The surface this nanobody covers on nitrogen regulatory protein P-II from Flavobacteriaceae is mainly two helices and their neighbouring loops, where phenylalanines and leucines lie among charged and polar side chains. Every structure and binding outcome here comes from prediction, and none has been measured.

Target: MKLLLITAVSDFEKEIKQLLKKVNVKSYSYNNVKGVSNTTTEELNSNWFGAEHIENDSVVFYVFVDKEKVDHFFEQVHLFNSKLDSVSKIHLASFNIEKHN

Starting nanobody: QVQLQESGGGLVQAGGSLRLSCTTSGFTGPTLESSWFRQAPGEEREFVGAIRGSSGRTDYADSVKGRFTISRDNAKNTFYLQMNSLKTEDTAVYYCAKKQLVWDNGDFVVKTYWGQGTQVTVSS

Modelled complex:
């Protein structure tokens, strides 16, 4: 069993639920958070102006998942993100679990 | 069902201003882009400008930079094109468009939806 941590702008909450359903993940927890970006590449030079910190309404998902589903879910998130031009992407990480019930 | 409806077109003298509105309804998924295009008779549809996703970053064709401004009011499901310092070469049918992320047949796809167009005529 693995733990998936999924973060995205809140705009993608329903879409993340849909992707989890597609890979047959039936249970998870999520909560609303604020996401922060400190500096973008556009702000690294004196020719670029913008906010140094951008705060967004974001969502975090916590998913205990069978290890056999992890690669399929990563593929689905990759395909989803590939359709996004200039909008924030879904961020995803998997963790080994030392101990679970 | 999704709808886009342009309004605010008309006849204006060169040097004048117009504001176009695009009122939208029926969209349920995330908007990736809200944009304006224009088409003069016998020409291909030309990009005018866009406002991107949740960031609100804007981008404009070189021919309209500094004269045209895109804005939006998400509470009214409406986005705008403010056109200033109009020139006779700005005469065209103006179309609004939305690029959406849509669940279709078991996958997410990107779809572009178009309005019907509104005529802008700039006289000298």
């Amino acid at each position: 069993m693995k733990l998936l941590l999924i973060t995205a702008v809140s705009d993608f909450e329903k879409e993340i639920k849909q992707l989890l359903k597609k890979v047959n993940v039936k249970s998870y927890s999520y909560n609303n958070v604020k996401g922060v970006s400190n500096t973008t590449t556009e702000e690294l030079n004196s020719n670029w102006f913008g906010a140094e910190h951008i705060e967004n309404d974001s969502v975090v998902f916590y998913v205990f998942v069978d290890k056999e589903k992890v690669d399929h879910f990563f593929e689905q998130v990759h395909l989803f993100n590939s359709k996004l031009d200039s909008v924030s992407k879904i961020h995803l990480a998997s963790f080994n679990i030392e101990k679970h019930n | 069902q999704v709808q886009l409806q342009e309004s605010g077109g008309g006849l204006v003298q060169a040097g004048g201003s117009l504001r176009l509105s695009c009122t939208t309804s029926g969209f349920t998924g995330p908007t990736l882009e809200s944009s304006w295009f224009r088409q003069a008779p016998g020409e291909e549809r030309e990009f005018v400008g866009a406002i991107r996703g949740s960031s609100g970053r804007t981008d404009y064709a070189d021919s309209v930079k500094g004269r045209f401004t895109i804005s939006r009011d998400n509470a009214k499901n409406t986005f705008y094109l403010q056109m200033n310092s109009l020139k006779t070469e700005d005469t065209a049918v103006y179309y609004c468009a939305k690029k959406q992320l849509v669940w279709d047949n078991g996958d997410f796809v990107v779809k572009t939806y178009w309005g019907q167009g509104t005529q802008v005529t700039v006289s000298s």

Numbering is sequential along each chain, with no antibody scheme applied. Each round mutates the incumbent, meaning the best binder so far.

## Round 1: CDR3 position 110

With p.Val110Ala, the binder is predicted to bind less readily. Val110 rests against target Lys83, which alanine seems too short to hold on to. The salt bridge from binder Lys99 to target Asp85 also disappears. Valine stays.

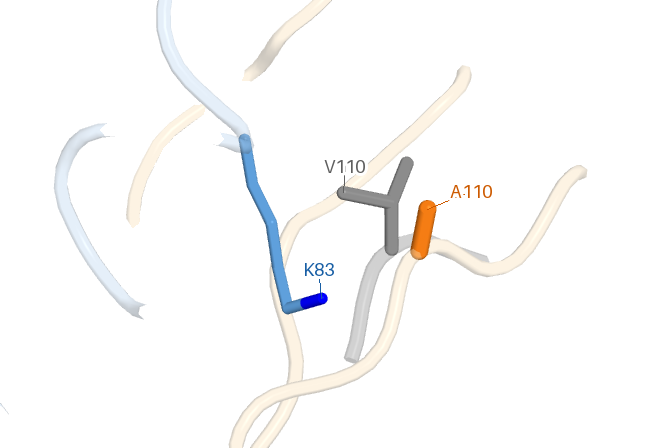
Binder p.Val110Ala beside target Lys83, with the old side chain gray, the new one orange and target residues blue. The close-ups each come from a single predicted structure, whose polar contacts are dashed; the text goes by what most predictions agree on, which may be fewer bonds.

## Round 2: positions 53 and 107

As for p.Gly53Ala + p.Asp107Met, modelled binding is far looser. Gly53 in CDR2 only grazes target Val87, while Asp107 in CDR3 forms a salt bridge with target Lys22. The variant cannot be placed reliably. Losing the charge is a plausible cause, but the alanine may contribute. Neither is kept.

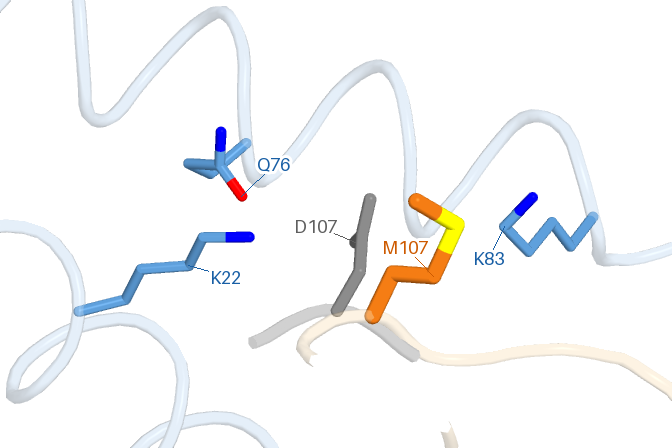
Binder p.Asp107Met with target Lys22, Gln76 and Lys83.

## Round 3: positions 55 and 101

The thing to know about p.Ser55Tyr + p.Leu101Ile is that it strengthens the predicted interaction. Ser55 in CDR2 has no stable partner, whereas tyrosine reaches target Ile54 and Asn56. In CDR3, isoleucine keeps leucine's contact with target Phe80. The added packing may outweigh the loss of binder Lys99's salt bridge, though neither mutation is tested alone. Both carry forward.

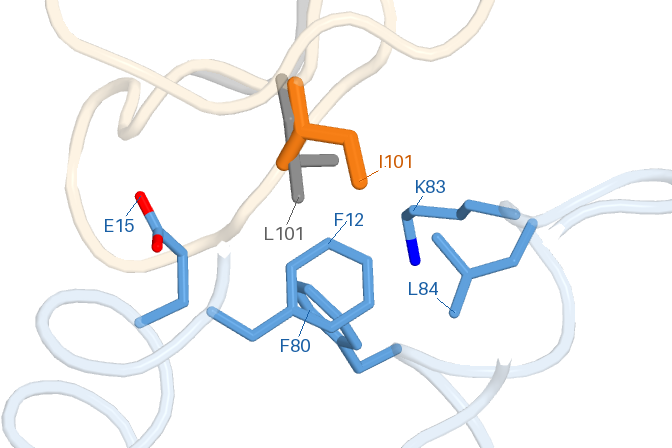
Binder p.Leu101Ile among target Phe12, Glu15, Phe80, Lys83 and Leu84.

## Round 4: positions 29 and 54

Here the variant is p.Gly29Tyr + p.Ser54Thr, and its computed binding is stronger than the incumbent's. Ser54 in CDR2 merely brushes target Val9 and Asp11, but threonine hydrogen-bonds to Asp11, perhaps because branching steadies the hydroxyl. In CDR1, Tyr29 skims target Glu15 just as glycine does. The two are adopted together.

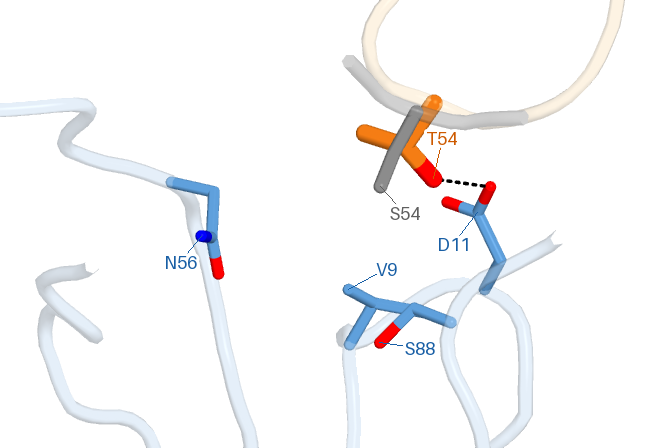
Binder p.Ser54Thr with target Val9, Asp11, Asn56 and Ser88.

## Round 5: CDR1 position 32

Carrying p.Leu32Ile, the binder is expected to bind less readily. Leucine lightly touches target Lys83, Leu84 and Val87, and isoleucine loses the last of these. Binder Glu33 ends up near target Asp85, a likely repulsion, and binder Thr54 loses its hydrogen bond, so the cost looks indirect. Leucine remains.

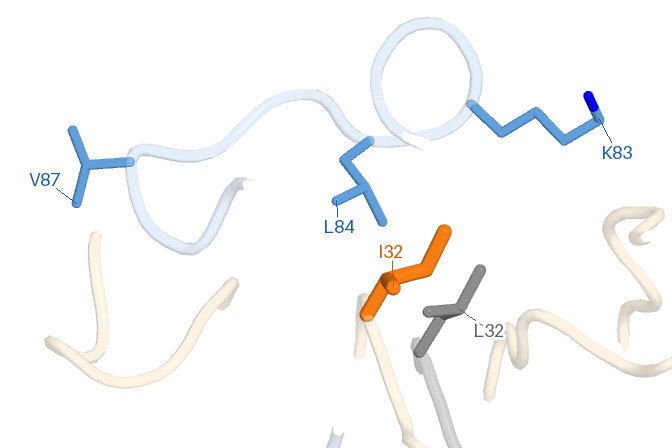
Binder p.Leu32Ile near target Lys83, Leu84 and Val87.

## Round 6: CDR3 position 108

For p.Phe108Leu, the prediction is much looser binding. The ring nestles among target Glu15, Gln18, Leu19 and Phe80, spanning both helices. Leucine yields no trustworthy bound arrangement, which suggests that this spot needs the ring's size and flatness as well as its hydrophobicity. Phe108 stays.

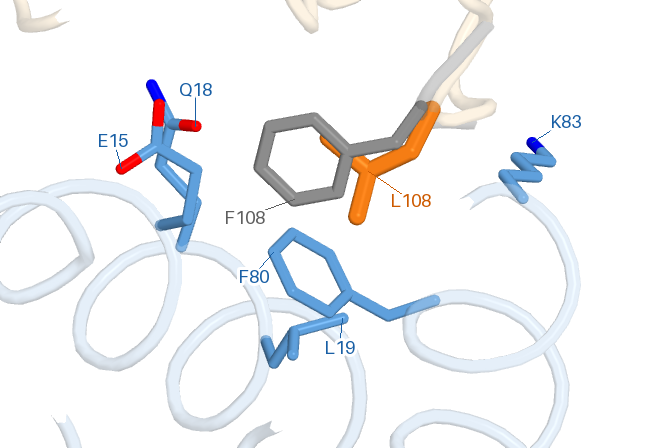
Binder p.Phe108Leu among target Glu15, Gln18, Leu19, Phe80 and Lys83.

## Round 7: CDR3 position 107

What p.Asp107Trp does is greatly weaken the modelled interaction. A bulky neutral ring replaces the carboxylate paired with target Lys22, and the binder's placement becomes uncertain. Lost charge, added bulk or both could be responsible. Aspartate is retained.

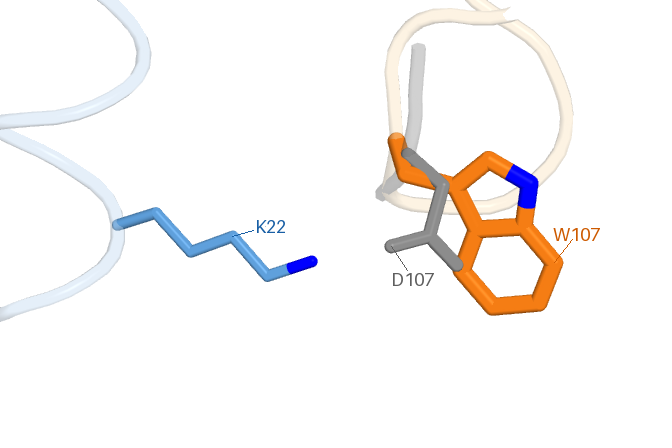
Binder p.Asp107Trp beside target Lys22, with the variant laid onto the earlier design's pose.

## Round 8: CDR1 position 30

Next comes p.Pro30Val, whose predicted binding is stronger than the incumbent's. Valine preserves proline's packing against target Phe12 and Glu15 and adds a backbone hydrogen bond to Glu15, plausibly using the amide hydrogen that proline lacks. Next door, binder Tyr29 now lies against target Lys14 and Glu15 and hydrogen-bonds to Gln18. Val30 joins the incumbent.

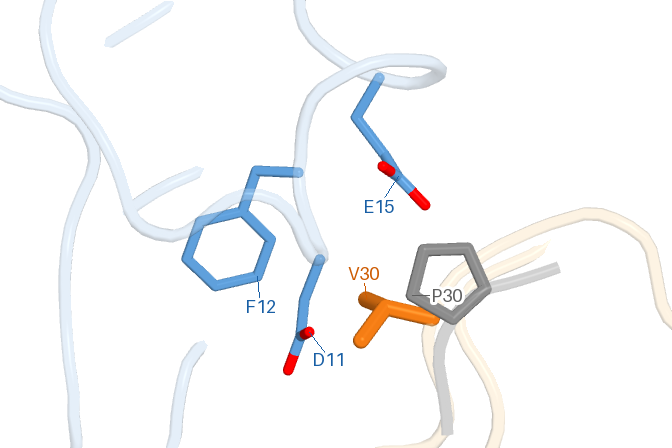
Binder p.Pro30Val with target Asp11, Phe12 and Glu15.

## Round 9: positions 57 and 107

Given p.Arg57Ser + p.Asp107Met, the binder is computed to bind less readily. Arg57 in CDR2 gives up faint contact with target Glu42 and Glu43, and the salt bridge to target Lys22 goes. Binder Thr54 and Tyr55 also lose hydrogen bonds to target Asp11 and Asn56. Met107 evidently allows a modelled complex in this setting, but the pair is dropped.

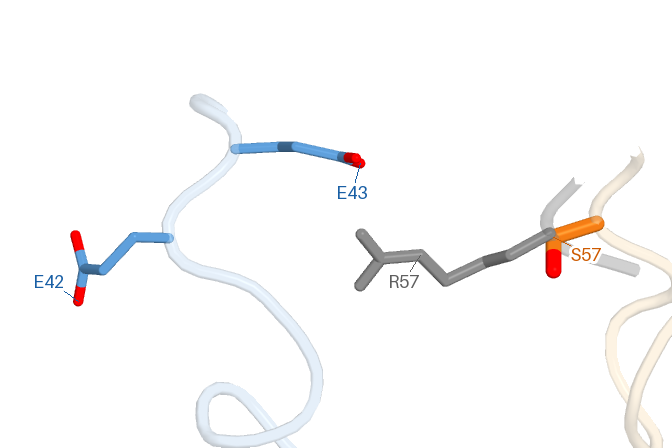
Binder p.Arg57Ser near target Glu42 and Glu43.

## Round 10: positions 101 and 107

Regarding p.Ile101Ser + p.Asp107Glu, expected binding is far looser, with no dependable pose. Serine lacks the hydrophobic bulk that Ile101 sets against target Phe80 and Lys83. Glutamate keeps the charge, but its extra length may misalign the pairing with target Lys22. The effects cannot be separated, and both mutations are discarded.

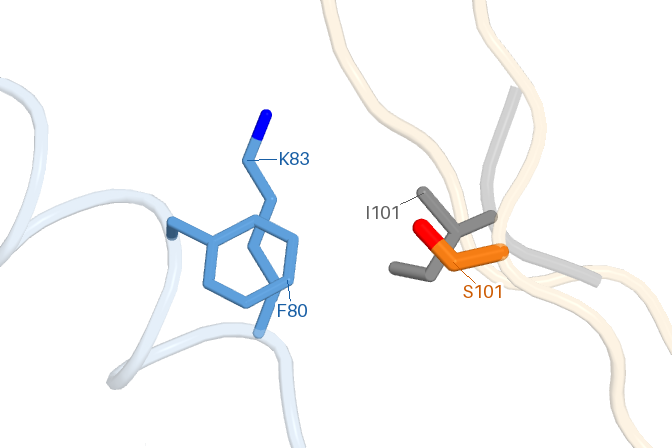
Binder p.Ile101Ser with target Phe80 and Lys83.

## Round 11: positions 55 and 103

The upshot of p.Tyr55Ser + p.Trp103Asp is a sharply weakened predicted interaction. Tyr55's contacts with target Asn56 and Val87 vanish. In CDR3, Trp103 covers target Gln18 and Lys22, whereas aspartate offers only a hydrogen bond to Gln18. Binder Thr54 trades its bond to target Asp11 for contact with Phe12. The new contacts probably cannot replace so much aromatic surface, and the incumbent stands.

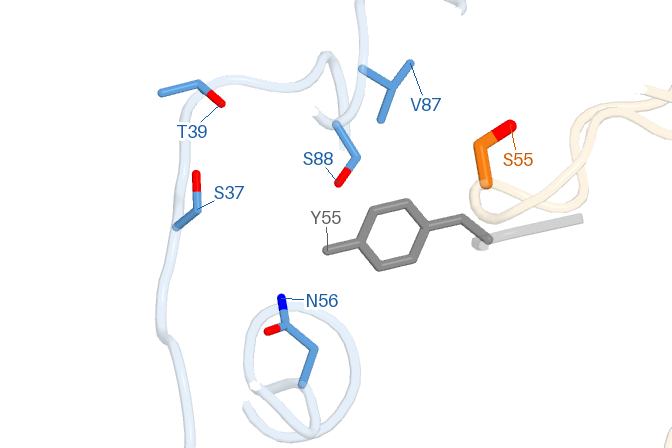
Binder p.Tyr55Ser with target Ser37, Thr39, Asn56, Val87 and Ser88.

## Round 12: positions 29 and 55

This time the variant is p.Tyr29Gly + p.Tyr55Ser, and its modelled binding is weaker than the incumbent's. Tyr29's hold on target Lys14, Glu15 and Gln18 shrinks to a brush with Glu15. Ser55 keeps target Val87 but loses Asn56. Binder Val30 and Thr54 shed their hydrogen bonds, and new packing of binder Leu32 against target Leu84 apparently fails to compensate. Both tyrosines stay.

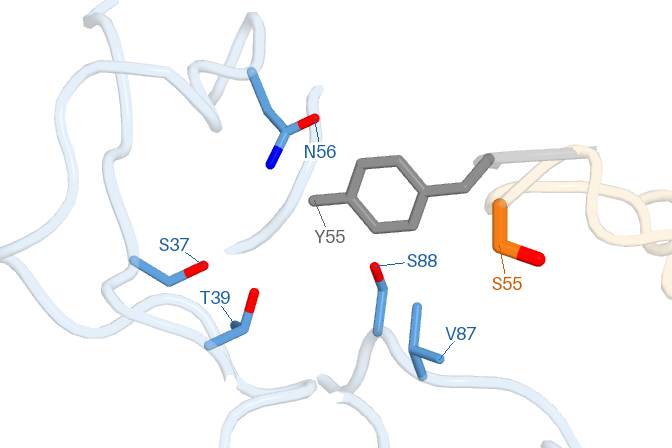
Binder p.Tyr55Ser amid target Ser37, Thr39, Asn56, Val87 and Ser88.

## Round 13: CDR3 position 106

With p.Gly106Leu, the binder is predicted to bind much less readily. Leucine keeps the backbone hydrogen bond to target Lys22 and adds packing against Lys21 and Lys22, but the binder shifts. Its Tyr29 slides from target Lys14 and Gln18 toward Asp11 and Phe12, and its Val30 leaves target Phe12. The local gain seems to unseat CDR1, and glycine remains.

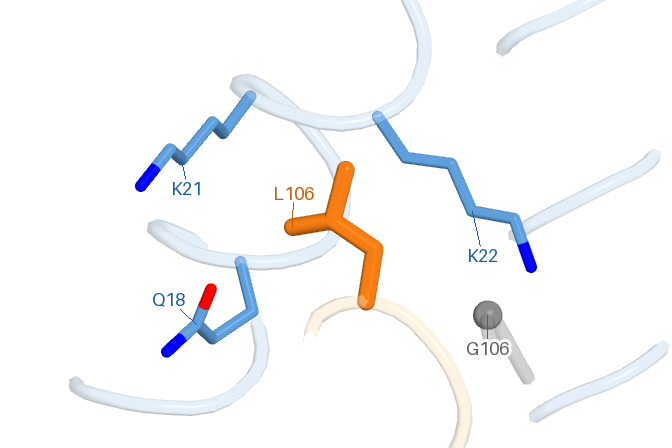
Binder p.Gly106Leu beside target Gln18, Lys21 and Lys22.

## Round 14: positions 29 and 101

As for p.Tyr29Gly + p.Ile101Leu, computed binding is far looser. Glycine again forfeits the tyrosine's contacts along target Lys14, Glu15 and Gln18, and binder Val30 loses its backbone bond. Leucine still meets target Phe80 and Lys83. The larger drop than in round 12 hints that isoleucine fits better, though the contacts do not show why. Neither reversion is kept.

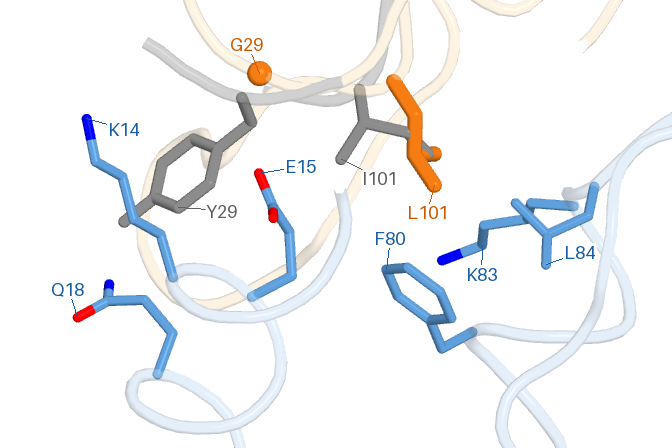
Binder p.Tyr29Gly + p.Ile101Leu with target Lys14, Glu15, Gln18, Phe80, Lys83 and Leu84.

## Round 15: positions 29 and 57

The effect of p.Tyr29Asn + p.Arg57His is to weaken the predicted interaction severely. Asn29 hydrogen-bonds to target Glu15 and the Asp11 backbone, but the ring's packing is gone and binder Val30 lets go of target Glu15. His57 loses arginine's slight touch on target Glu42 and Glu43. Polar bonds seem a poor substitute for the ring, although histidine may share the blame. The incumbent holds.

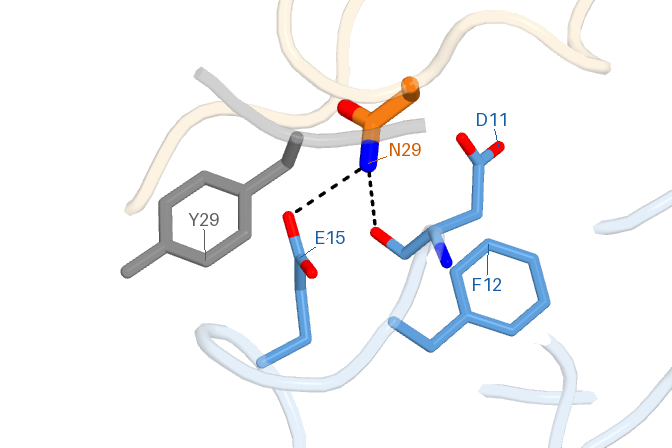
Binder p.Tyr29Asn with target Asp11, Phe12 and Glu15, the old binder laid onto the new pose.

## Round 16: positions 108 and 109

Now consider p.Phe108Arg + p.Val109Tyr, whose expected binding is far weaker than the incumbent's. No convincing complex emerges. Val109 only grazes target Lys83, so the likelier cause is a charge replacing the ring beside target Leu19 and Phe80, a spot already sensitive in round 6. Both mutations are dropped.

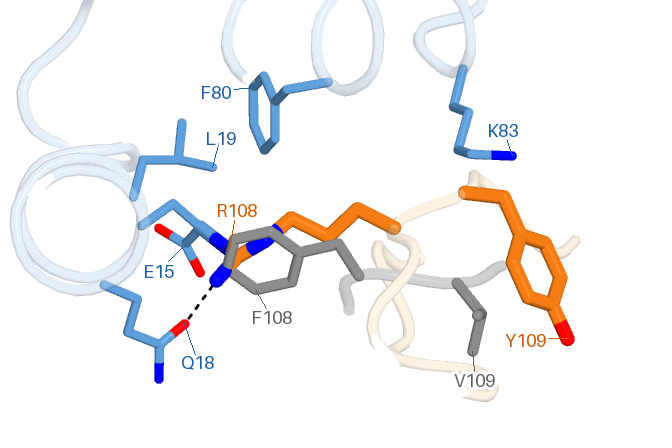
Binder p.Phe108Arg + p.Val109Tyr among target Glu15, Gln18, Leu19, Phe80 and Lys83.

## Round 17: positions 28 and 109

Carrying p.Thr28Glu + p.Val109Glu, the binder is predicted to bind about as before. Position 28 in CDR1 still only skims target Lys14, as position 109 in CDR3 does target Lys83. Neither glutamate forms a salt bridge despite the nearby lysines, and the pair is not adopted.

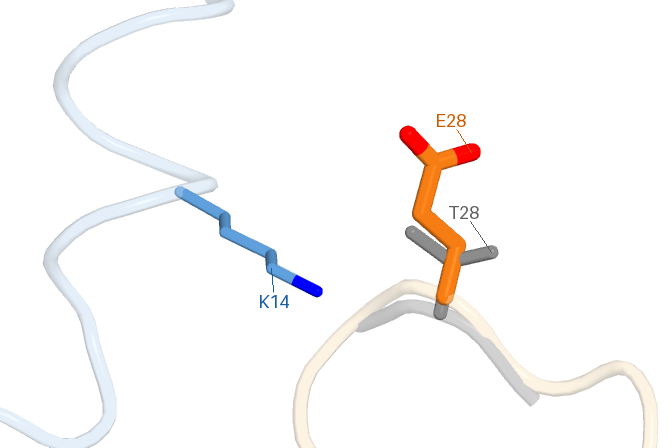
Binder p.Thr28Glu near target Lys14.

## What this target wants

The best design is the round 8 incumbent, p.Gly29Tyr + p.Pro30Val + p.Ser54Thr + p.Ser55Tyr + p.Leu101Ile. Its interface is confidently modelled, and its predicted binding is far better than the starting nanobody's.

Final nanobody: QVQLQESGGGLVQAGGSLRLSCTTSGFTYVTLESSWFRQAPGEEREFVGAIRGTYGRTDYADSVKGRFTISRDNAKNTFYLQMNSLKTEDTAVYYCAKKQIVWDNGDFVVKTYWGQGTQVTVSS

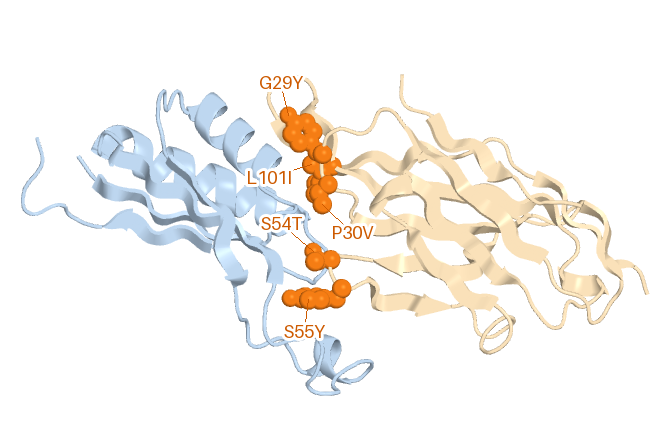
The final complex, with the target pale blue, the binder pale orange and side chains that differ from the start as orange spheres.

In CDR3, the predictions favor hydrophobic packing across the two helices: aromatic Phe108 against target Leu19 and Phe80, branched Ile101 and Val110 by target Lys83, and broad Trp103 over target Gln18 and Lys22. Complementary charges complete the patch, with binder Asp107 meeting target Lys22 and binder Lys99 again meeting target Asp85 in the final model.

In CDR1, they favor Tyr29 lying along the target helix from Lys14 to Gln18, beside a Val30 whose backbone can bond to target Glu15. In CDR2, they favor the hydroxyl-bearing Thr54 and Tyr55 facing target Asp11 and Asn56, although the evidence for these comes from paired mutations.

The predictions argue against shrinking the binder's packing residues, removing the ring at 108, replacing Asp107, adding bulk at Gly106 or swapping Leu32 for isoleucine. Extra acidic residues at the rim bring no predicted gain, and a new contact appears worthwhile only if the other loops stay seated.